Designing a minibinder against TsaE

An exposed strand edge beside a helix sets a binder several chemical tasks at once. Backbone groups need hydrogen-bond partners, nonpolar side chains need cover, and nearby lysines and arginines must be accommodated. Here that surface belongs to the Bacteroidota tRNA threonylcarbamoyladenosine biosynthesis protein TsaE. All structures below are models, so every effect on binding is a prediction.

Target sequence: MVTVSIDQLSSFAQAFWRQAGDAKVFLFNGEMGAGKTTLIEALCAAKGVKERMGSPTFSIINQYSYAENGEEKMIYHIDLYRLKDEEEIIQAGVEDCVYSGNICFVEWPQKAPDLFDDAAVKVFIEAVGETERRVKLLLPKQSVKEQS

Starting binder, 84 residues: NRLLFVRRGVTLANLDDVAVAFVRDYMRERHPGAENIILILLQDEDRPGEEVIVVSVIFGGTISVEQRFFVRLSGDEVRIREVN

In silico complex, binder last:
């Protein structure tokens, strides 16, 4: 059983964003009950999302806004758990969100493995004891462009 | 960067568990009053067996210490180095 406090989530969100760089699409992997949705909501809150947030398991896509440098920015929180096939995923508009240039948090990305390109960060979350989380980021390969 | 840990008999399948266990214990010993210790593993997808563990130590609800560790598996031997 994993115990998670509000302070732990806020602190994790700070640590996460310090490491995320310019990445936009984050594919969340973890067992049921690892806290993926709760963690994603904390990441949104750390960006300044003020809206009441909820799980997108049934809605598929939740959209949130935040202000950055006086501009409105969007975050998409996407949960593919209940989708049966790629046609449902296309009809839900997931691809447009993923390639919009906005931050996207995707739960259950293995439901549509061909949807995501190499720019996506794979995030693995595991509860390690009562007060600790292990988060692993598989970073996109940084292209060596224009080599001498 | 100071070498802190060397262990043989490690595979790609258990590398993270071995490295996390060492780094967590190392940081808990040095920060016994911490409210929380958060470990984030950073790995390039094309370089399995090489990773960075970033540890954030929480006091008063904020990150008070951030420490990085380089982890490298060569064959069956893991080496972990502290970044100063």
């Amino acid at each position: 059983m994993v115990t998670v406090s509000i302070d732990q989530l806020s602190s994790f969100a700070q640590a996460f964003w310090r490491q995320a760089g310019d990445a936009k699409v984050f594919l969340f992997n973890g067992e049921m009950g690892a806290g993926k949705t709760t963690l994603i909501e904390a990441l949104c809150a750390a960006k300044g999302v003020k809206e009441r947030m909820g799980s997108p398991t049934f809605s598929i896509i939740n959209q949130y806004s935040y202000a950055e440098n006086g501009e409105e920015k969007m975050i998409y929180h996407i949960d593919l758990y209940r989708l049966k096939d790629e046609e449902e995923i296309i009809q839900a508009g997931v691809e447009d969100c993923v390639y919009s240039g906005n931050i996207c948090f995707v739960e259950w990305p293995q439901k549509a493995p061909d949807l995501f390109d190499d720019a996506a960060v794979k995030v693995f979350i595991e509860a390690v004891g009562e007060t600790e989380r292990r988060v692993k980021l598989l970073l996109p390969k940084q292209s060596v462009k224009e080599q001498s | 960067n100071r070498l802190l840990f060397v262990r043989r008999g490690v595979t790609l399948a258990n590398l993270d568990d071995v490295a996390v266990a060492f780094v967590r214990d190392y940081m808990r010993e040095r920060h016994p009053g911490a409210e929380n210790i958060i470990l984030i593993l950073l790995q390039d997808e094309d370089r399995p067996g090489e990773e960075v563990i970033v540890v954030s130590v929480i006091f008063g609800g904020t990150i008070s210490v951030e420490q990085r560790f380089f982890v490298r598996l060569s064959g069956d031997e893991v080496r972990i180095r502290e970044v100063n």

The binder's second strand pairs with the target strand around Val135 and Leu137. Its third and fourth strands face the target helix carrying Ser11, Ala15 and Arg18, while its first helix lies near target Arg134 and Lys136. Each variant is compared with the parent, the best design so far, which is initially this one.

1. Asp16→Pro is disfavored by the calculation. This first-helix position gives up its salt bridge to target Lys136 and only grazes target Met1. Proline also lacks a backbone NH and may disturb the helix, so the lost charge need not be the cause.

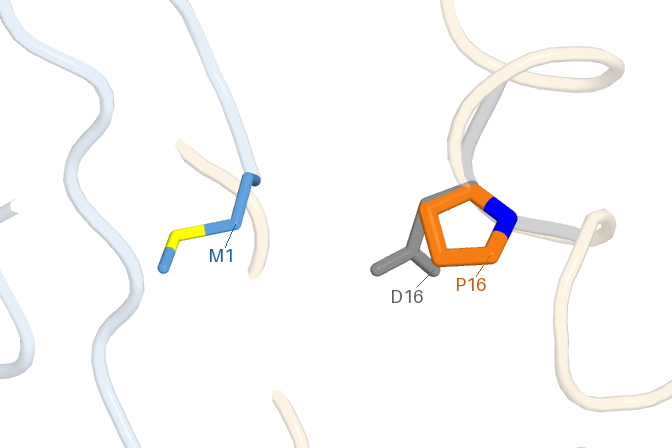
Asp16→Pro near target Met1, with the old binder laid onto the new pose; the old side chain is gray, the new one orange and target residues blue. Throughout, dashed lines are the polar contacts of just the one model drawn; the discussion ignores those that don't recur across predictions.

2. Asp46→Leu is predicted to be tolerated, though the parent stays, as it does after any tie. The loop aspartate rests against target Lys141, whereas leucine finds no lasting partner. That contact appears to contribute little.

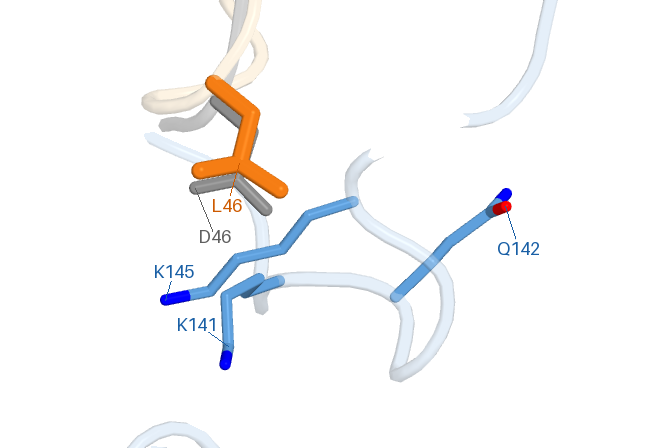
Asp46→Leu with target Lys141, Gln142 and Lys145.

3. Leu42→His + Ser56→Ile is a large predicted loss. On the pairing strand, residue 42 moves from target Leu137 to Gln19 and Leu139. Ile56, on the third strand, presses against target Ala15, while binder Ile63 loses touch with target Gln14 and Ala15. Crowding is plausible, but neither change can be blamed alone.

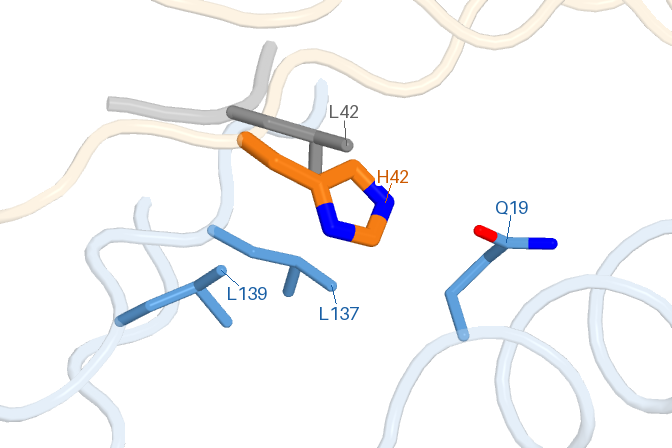
Leu42→His with target Gln19, Leu137 and Leu139.

4. Asp16→Pro + Glu66→Gln is strongly disfavored by the calculation. The changes remove the acids that pair with target Lys136 and Arg18, and the model cannot place the binder reliably. Pro16 alone is less costly, suggesting that neutralizing fourth-strand Glu66 adds to the damage.

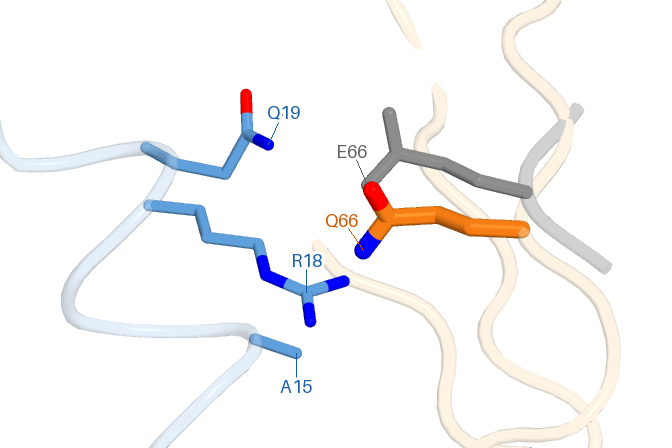
Glu66→Gln with target Ala15, Arg18 and Gln19.

5. Val20→Ile leaves the prediction essentially unchanged. Both residues lean on target Arg134 from the first helix, so the extra carbon seems to offer nothing. The salt bridges from binder Arg24 and Arg28 to target Glu132 disappear without evident cost.

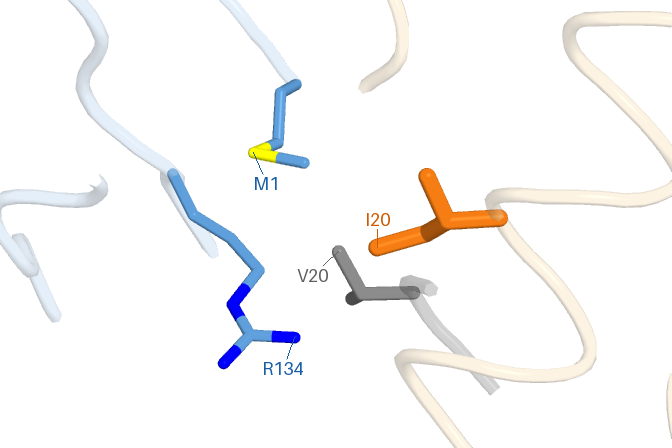
Val20→Ile with target Met1 and Arg134.

6. With Leu39→Ala + Gly61→Val, the binder is predicted to bind more weakly. Pairing-strand residue 39 loses its backbone hydrogen bond with target Val135, and loop residue 61 loses its own with target Ser11. Alanine removes nonpolar bulk and valine restricts a flexible backbone; either could be responsible.

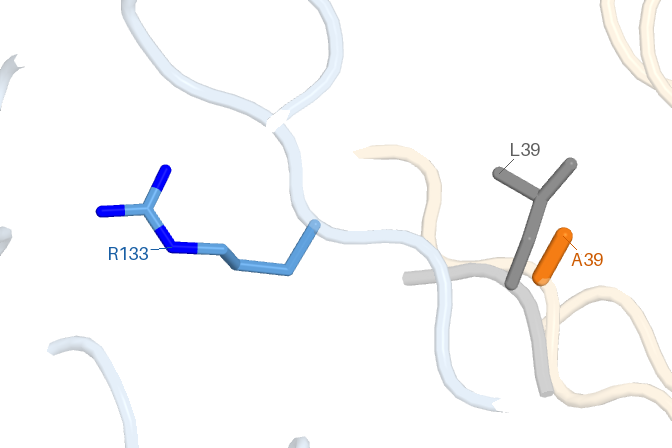
Leu39→Ala with target Arg133.

7. Glu66→Val is predicted to be severely damaging. Valine still touches target Arg18 but cannot form glutamate's salt bridge. With only one change involved, the inference is firmer: this arginine calls for an opposite charge, and nonpolar contact is a poor substitute.

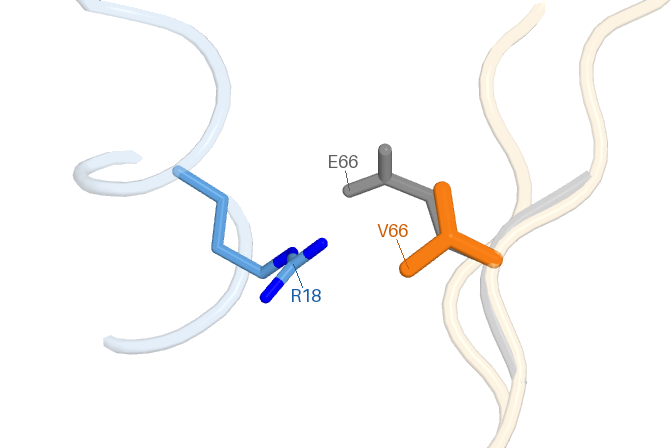
Glu66→Val beside target Arg18, with the old binder laid onto the new pose.

8. Arg68→Lys is neutral by the score. The fourth-strand arginine hydrogen-bonds to target Gln19, which the shorter lysine scarcely reaches. That bond looks dispensable, although a new one between binder Asn36 and target Gln8 may compensate.

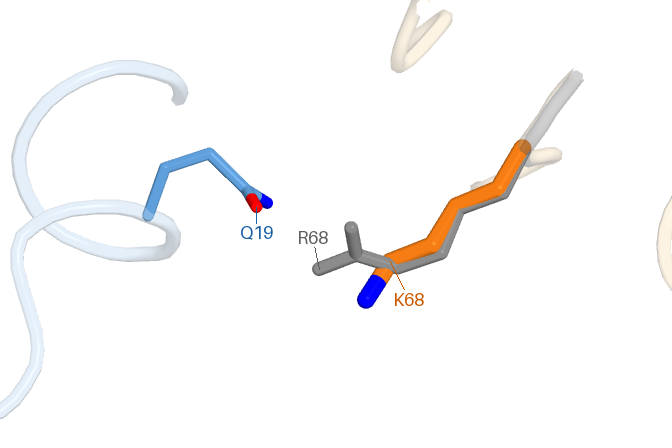
Arg68→Lys near target Gln19, with the old binder laid onto the new pose.

9. Leu42→Gln brings neither a predicted gain nor a loss. Glutamine trades contact with target Leu137 for contact with Leu139 and a hydrogen bond to target Gln19, which binder Arg68 relinquishes. Position 42 can apparently take a flexible polar residue when a partner is available.

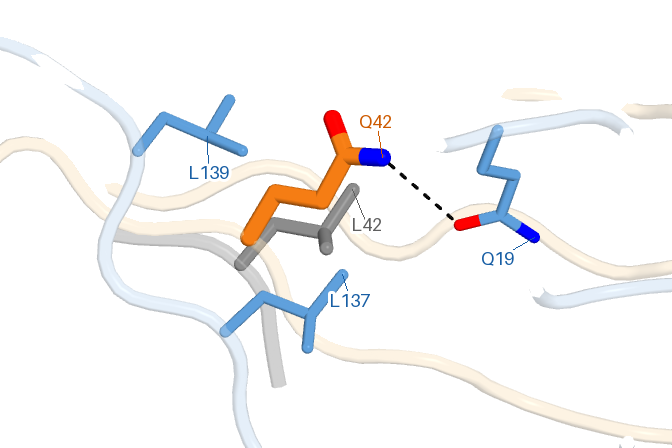
Leu42→Gln with target Gln19, Leu137 and Leu139.

10. Gln43→Glu is level with the parent by the score. A hydrogen bond to target Lys136 becomes a salt bridge, while contact with target Leu138 and backbone pairing with Leu137 and Leu139 persist. The cost of stripping water from the new charge may cancel its attraction.

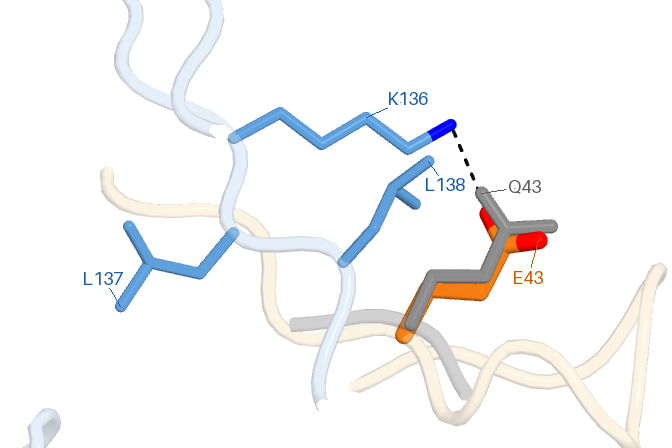
Gln43→Glu with target Lys136, Leu137 and Leu138.

11. Glu66→Lys is predicted to bind much more weakly. A positive charge now sits beside target Arg18, and binder Ile58 and Ile63 lose their contacts with the target helix. Repulsion probably contributes, but valine fares badly too, so the missing acid is the likely common cause.

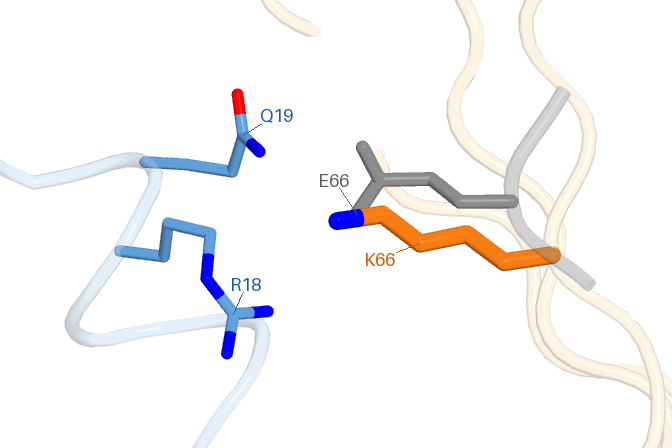
Glu66→Lys with target Arg18 and Gln19.

12. Leu41→Tyr + Leu42→Pro is inferior by the score. The binder settles differently: residue 41 loses its backbone bonds to target Val135 and Leu137 and meets Gln19, Leu137 and Leu139 instead, while residue 42 moves from target Leu137 to Lys136 and Leu138. Proline suits a paired strand poorly and may drive this slip, though it is not tested alone.

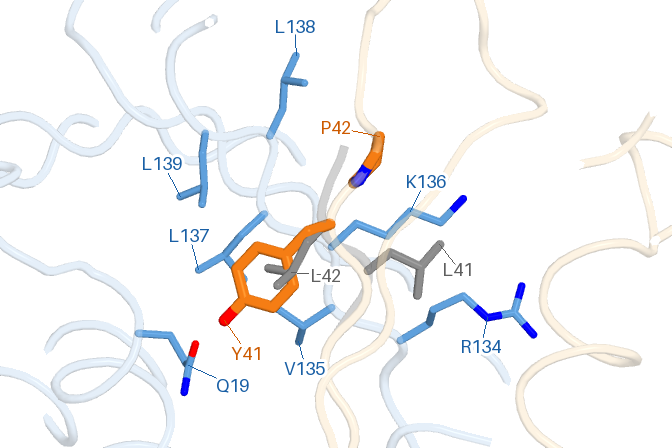
Leu41→Tyr + Leu42→Pro with target Gln19 and Arg134 through Leu139.

13. Leu41→Tyr + Asp44→Asn is a predicted loss. Tyrosine keeps leucine's backbone pairing and its contacts with target Arg134 and Lys136. Loop residue 44, previously just brushing target Leu139, gains a hydrogen bond to the target's Lys141 backbone. These contacts do not explain the decline.

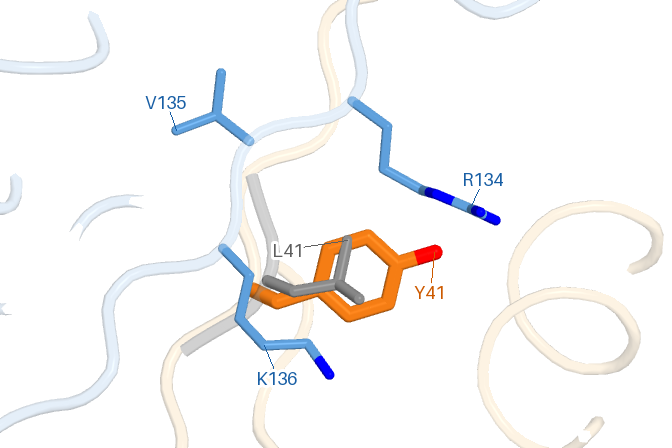
Leu41→Tyr with target Arg134, Val135 and Lys136.

14. Leu39→Ile + Ile58→Phe is favored by the calculation and becomes the parent. On the third strand, Phe58 extends isoleucine's contact with target Ser11 to include Gln14. Ile39 loses the backbone bond to target Val135, so that bond seems inessential. Broader coverage of the target helix or isoleucine's preference for strands could help, but the credit cannot be divided.

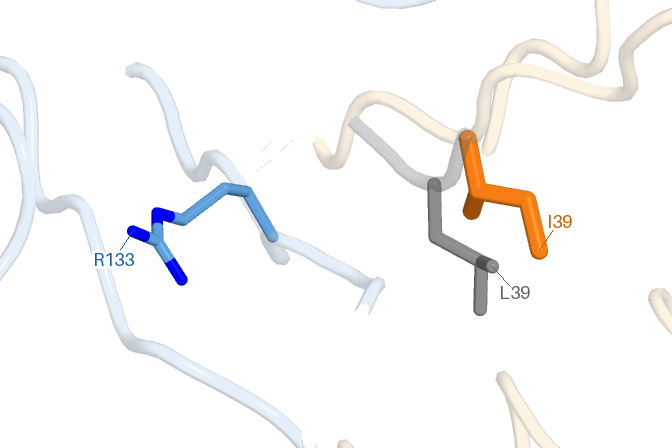
Leu39→Ile with target Arg133.

15. Ile38→Ala is predicted to be damaging. From the pairing strand, isoleucine covers target Ser11, Phe12 and Ala15, while alanine reaches only Phe12, and the binder repositions. The larger side chain probably fills space against the target helix and steadies the complex.

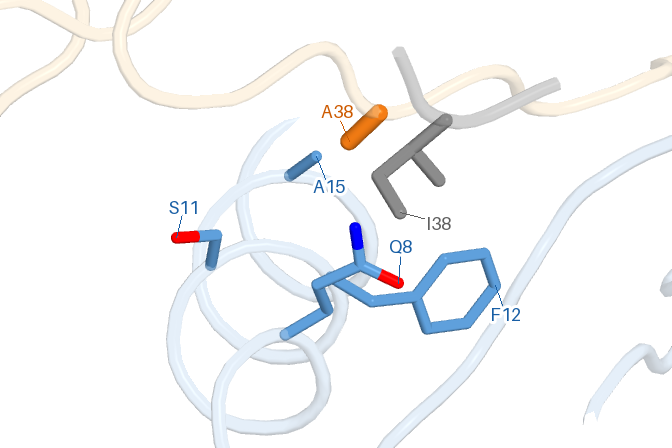
Ile38→Ala with target Gln8, Ser11, Phe12 and Ala15.

16. Phe70→Val makes no real difference to the calculation. Neither side chain at this fourth-strand position keeps in touch with the target, consistent with a place outside the working interface.

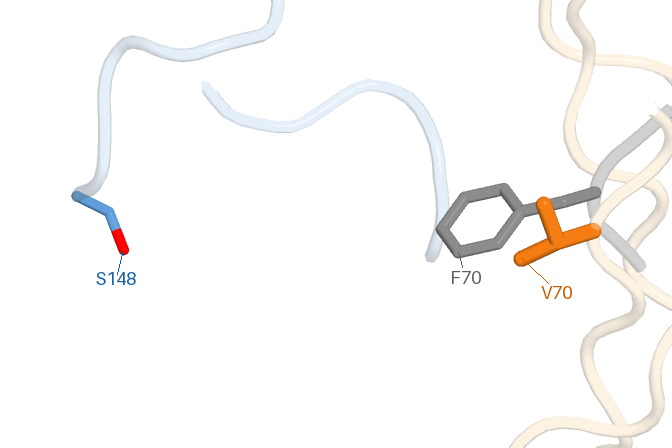
Phe70→Val with target Ser148.

17. Asp46→Tyr + Arg47→Ile is predicted to be tolerated and is not carried forward. Tyrosine lies against target Lys141, which aspartate only skims in this parent, and residue 47 loses a faint contact with target Lys145. Again this loop seems to have little influence.

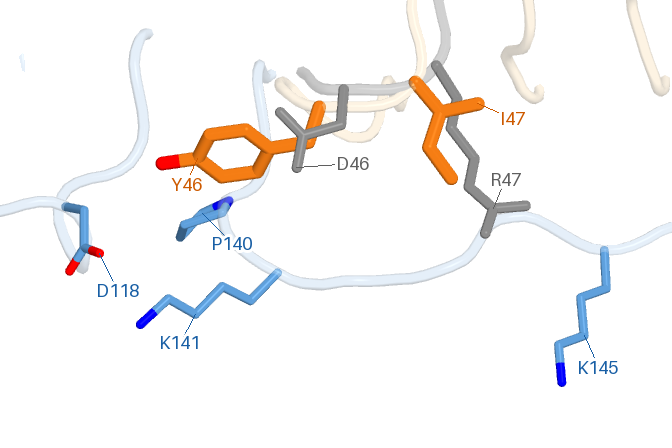
Asp46→Tyr + Arg47→Ile with target Asp118, Pro140, Lys141 and Lys145.

18. Val20→Glu is predicted to bind more tightly and is kept. Residue 20 leaves target Arg134 to lie against Val2 and Thr3, hydrogen-bonding to the Thr3 backbone. Binder Asp16 exchanges its salt bridge with target Lys136 for a hydrogen bond to the Met1 backbone. The gain probably comes from engaging the target's N-terminus with a polar group that valine and isoleucine lack.

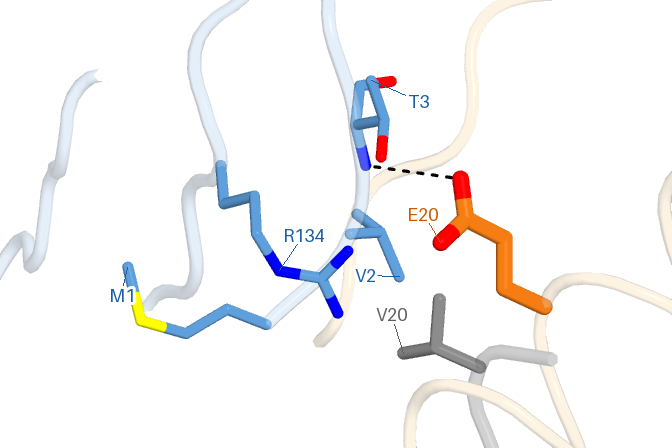
Val20→Glu with target Met1, Val2, Thr3 and Arg134.

The best design overall carries Val20→Glu + Leu39→Ile + Ile58→Phe. It is far superior to the starting binder by the score, and its interface is modeled with confidence.

Final binder: NRLLFVRRGVTLANLDDVAEAFVRDYMRERHPGAENIIIILLQDEDRPGEEVIVVSVFFGGTISVEQRFFVRLSGDEVRIREVN

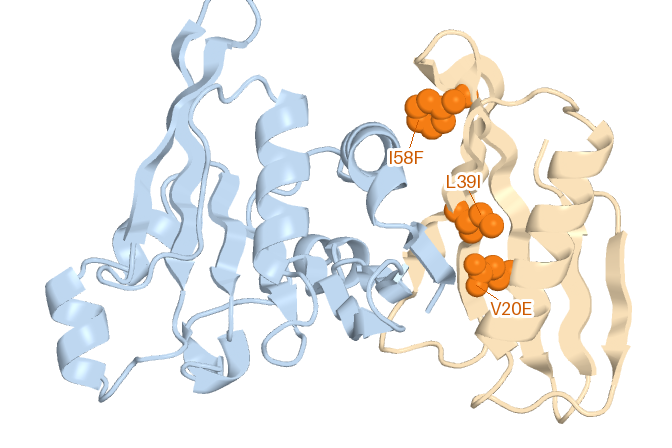
The final complex, with the target pale blue, the binder pale orange and side chains that differ from the start shown as orange spheres.

The predictions favor a binder that pairs its backbone with the target, through residues 41 and 43 to target Leu137 and Leu139, and covers the neighboring target helix with nonpolar side chains. Binder position 38 needs bulk such as isoleucine against target Phe12 and Ala15, alongside binder Ile40. Ile39 and Phe58 are favored as a pair. The clearest charge requirement is an acid at binder position 66, facing target Arg18. Glutamate is preferred at position 20, where it reaches the backbone of target Thr3.

The calculation allows more freedom at binder positions 46, 47, 68 and 70, accepts Gln42 or Glu43, and places little apparent value on salt bridges to target Glu132. It argues against removing or reversing the charge at binder position 66, shrinking residue 38, or putting proline at 16. Pro42, Tyr41, His42 with Ile56, and Ala39 with Val61 also warrant caution, although their predicted losses come only from combined changes.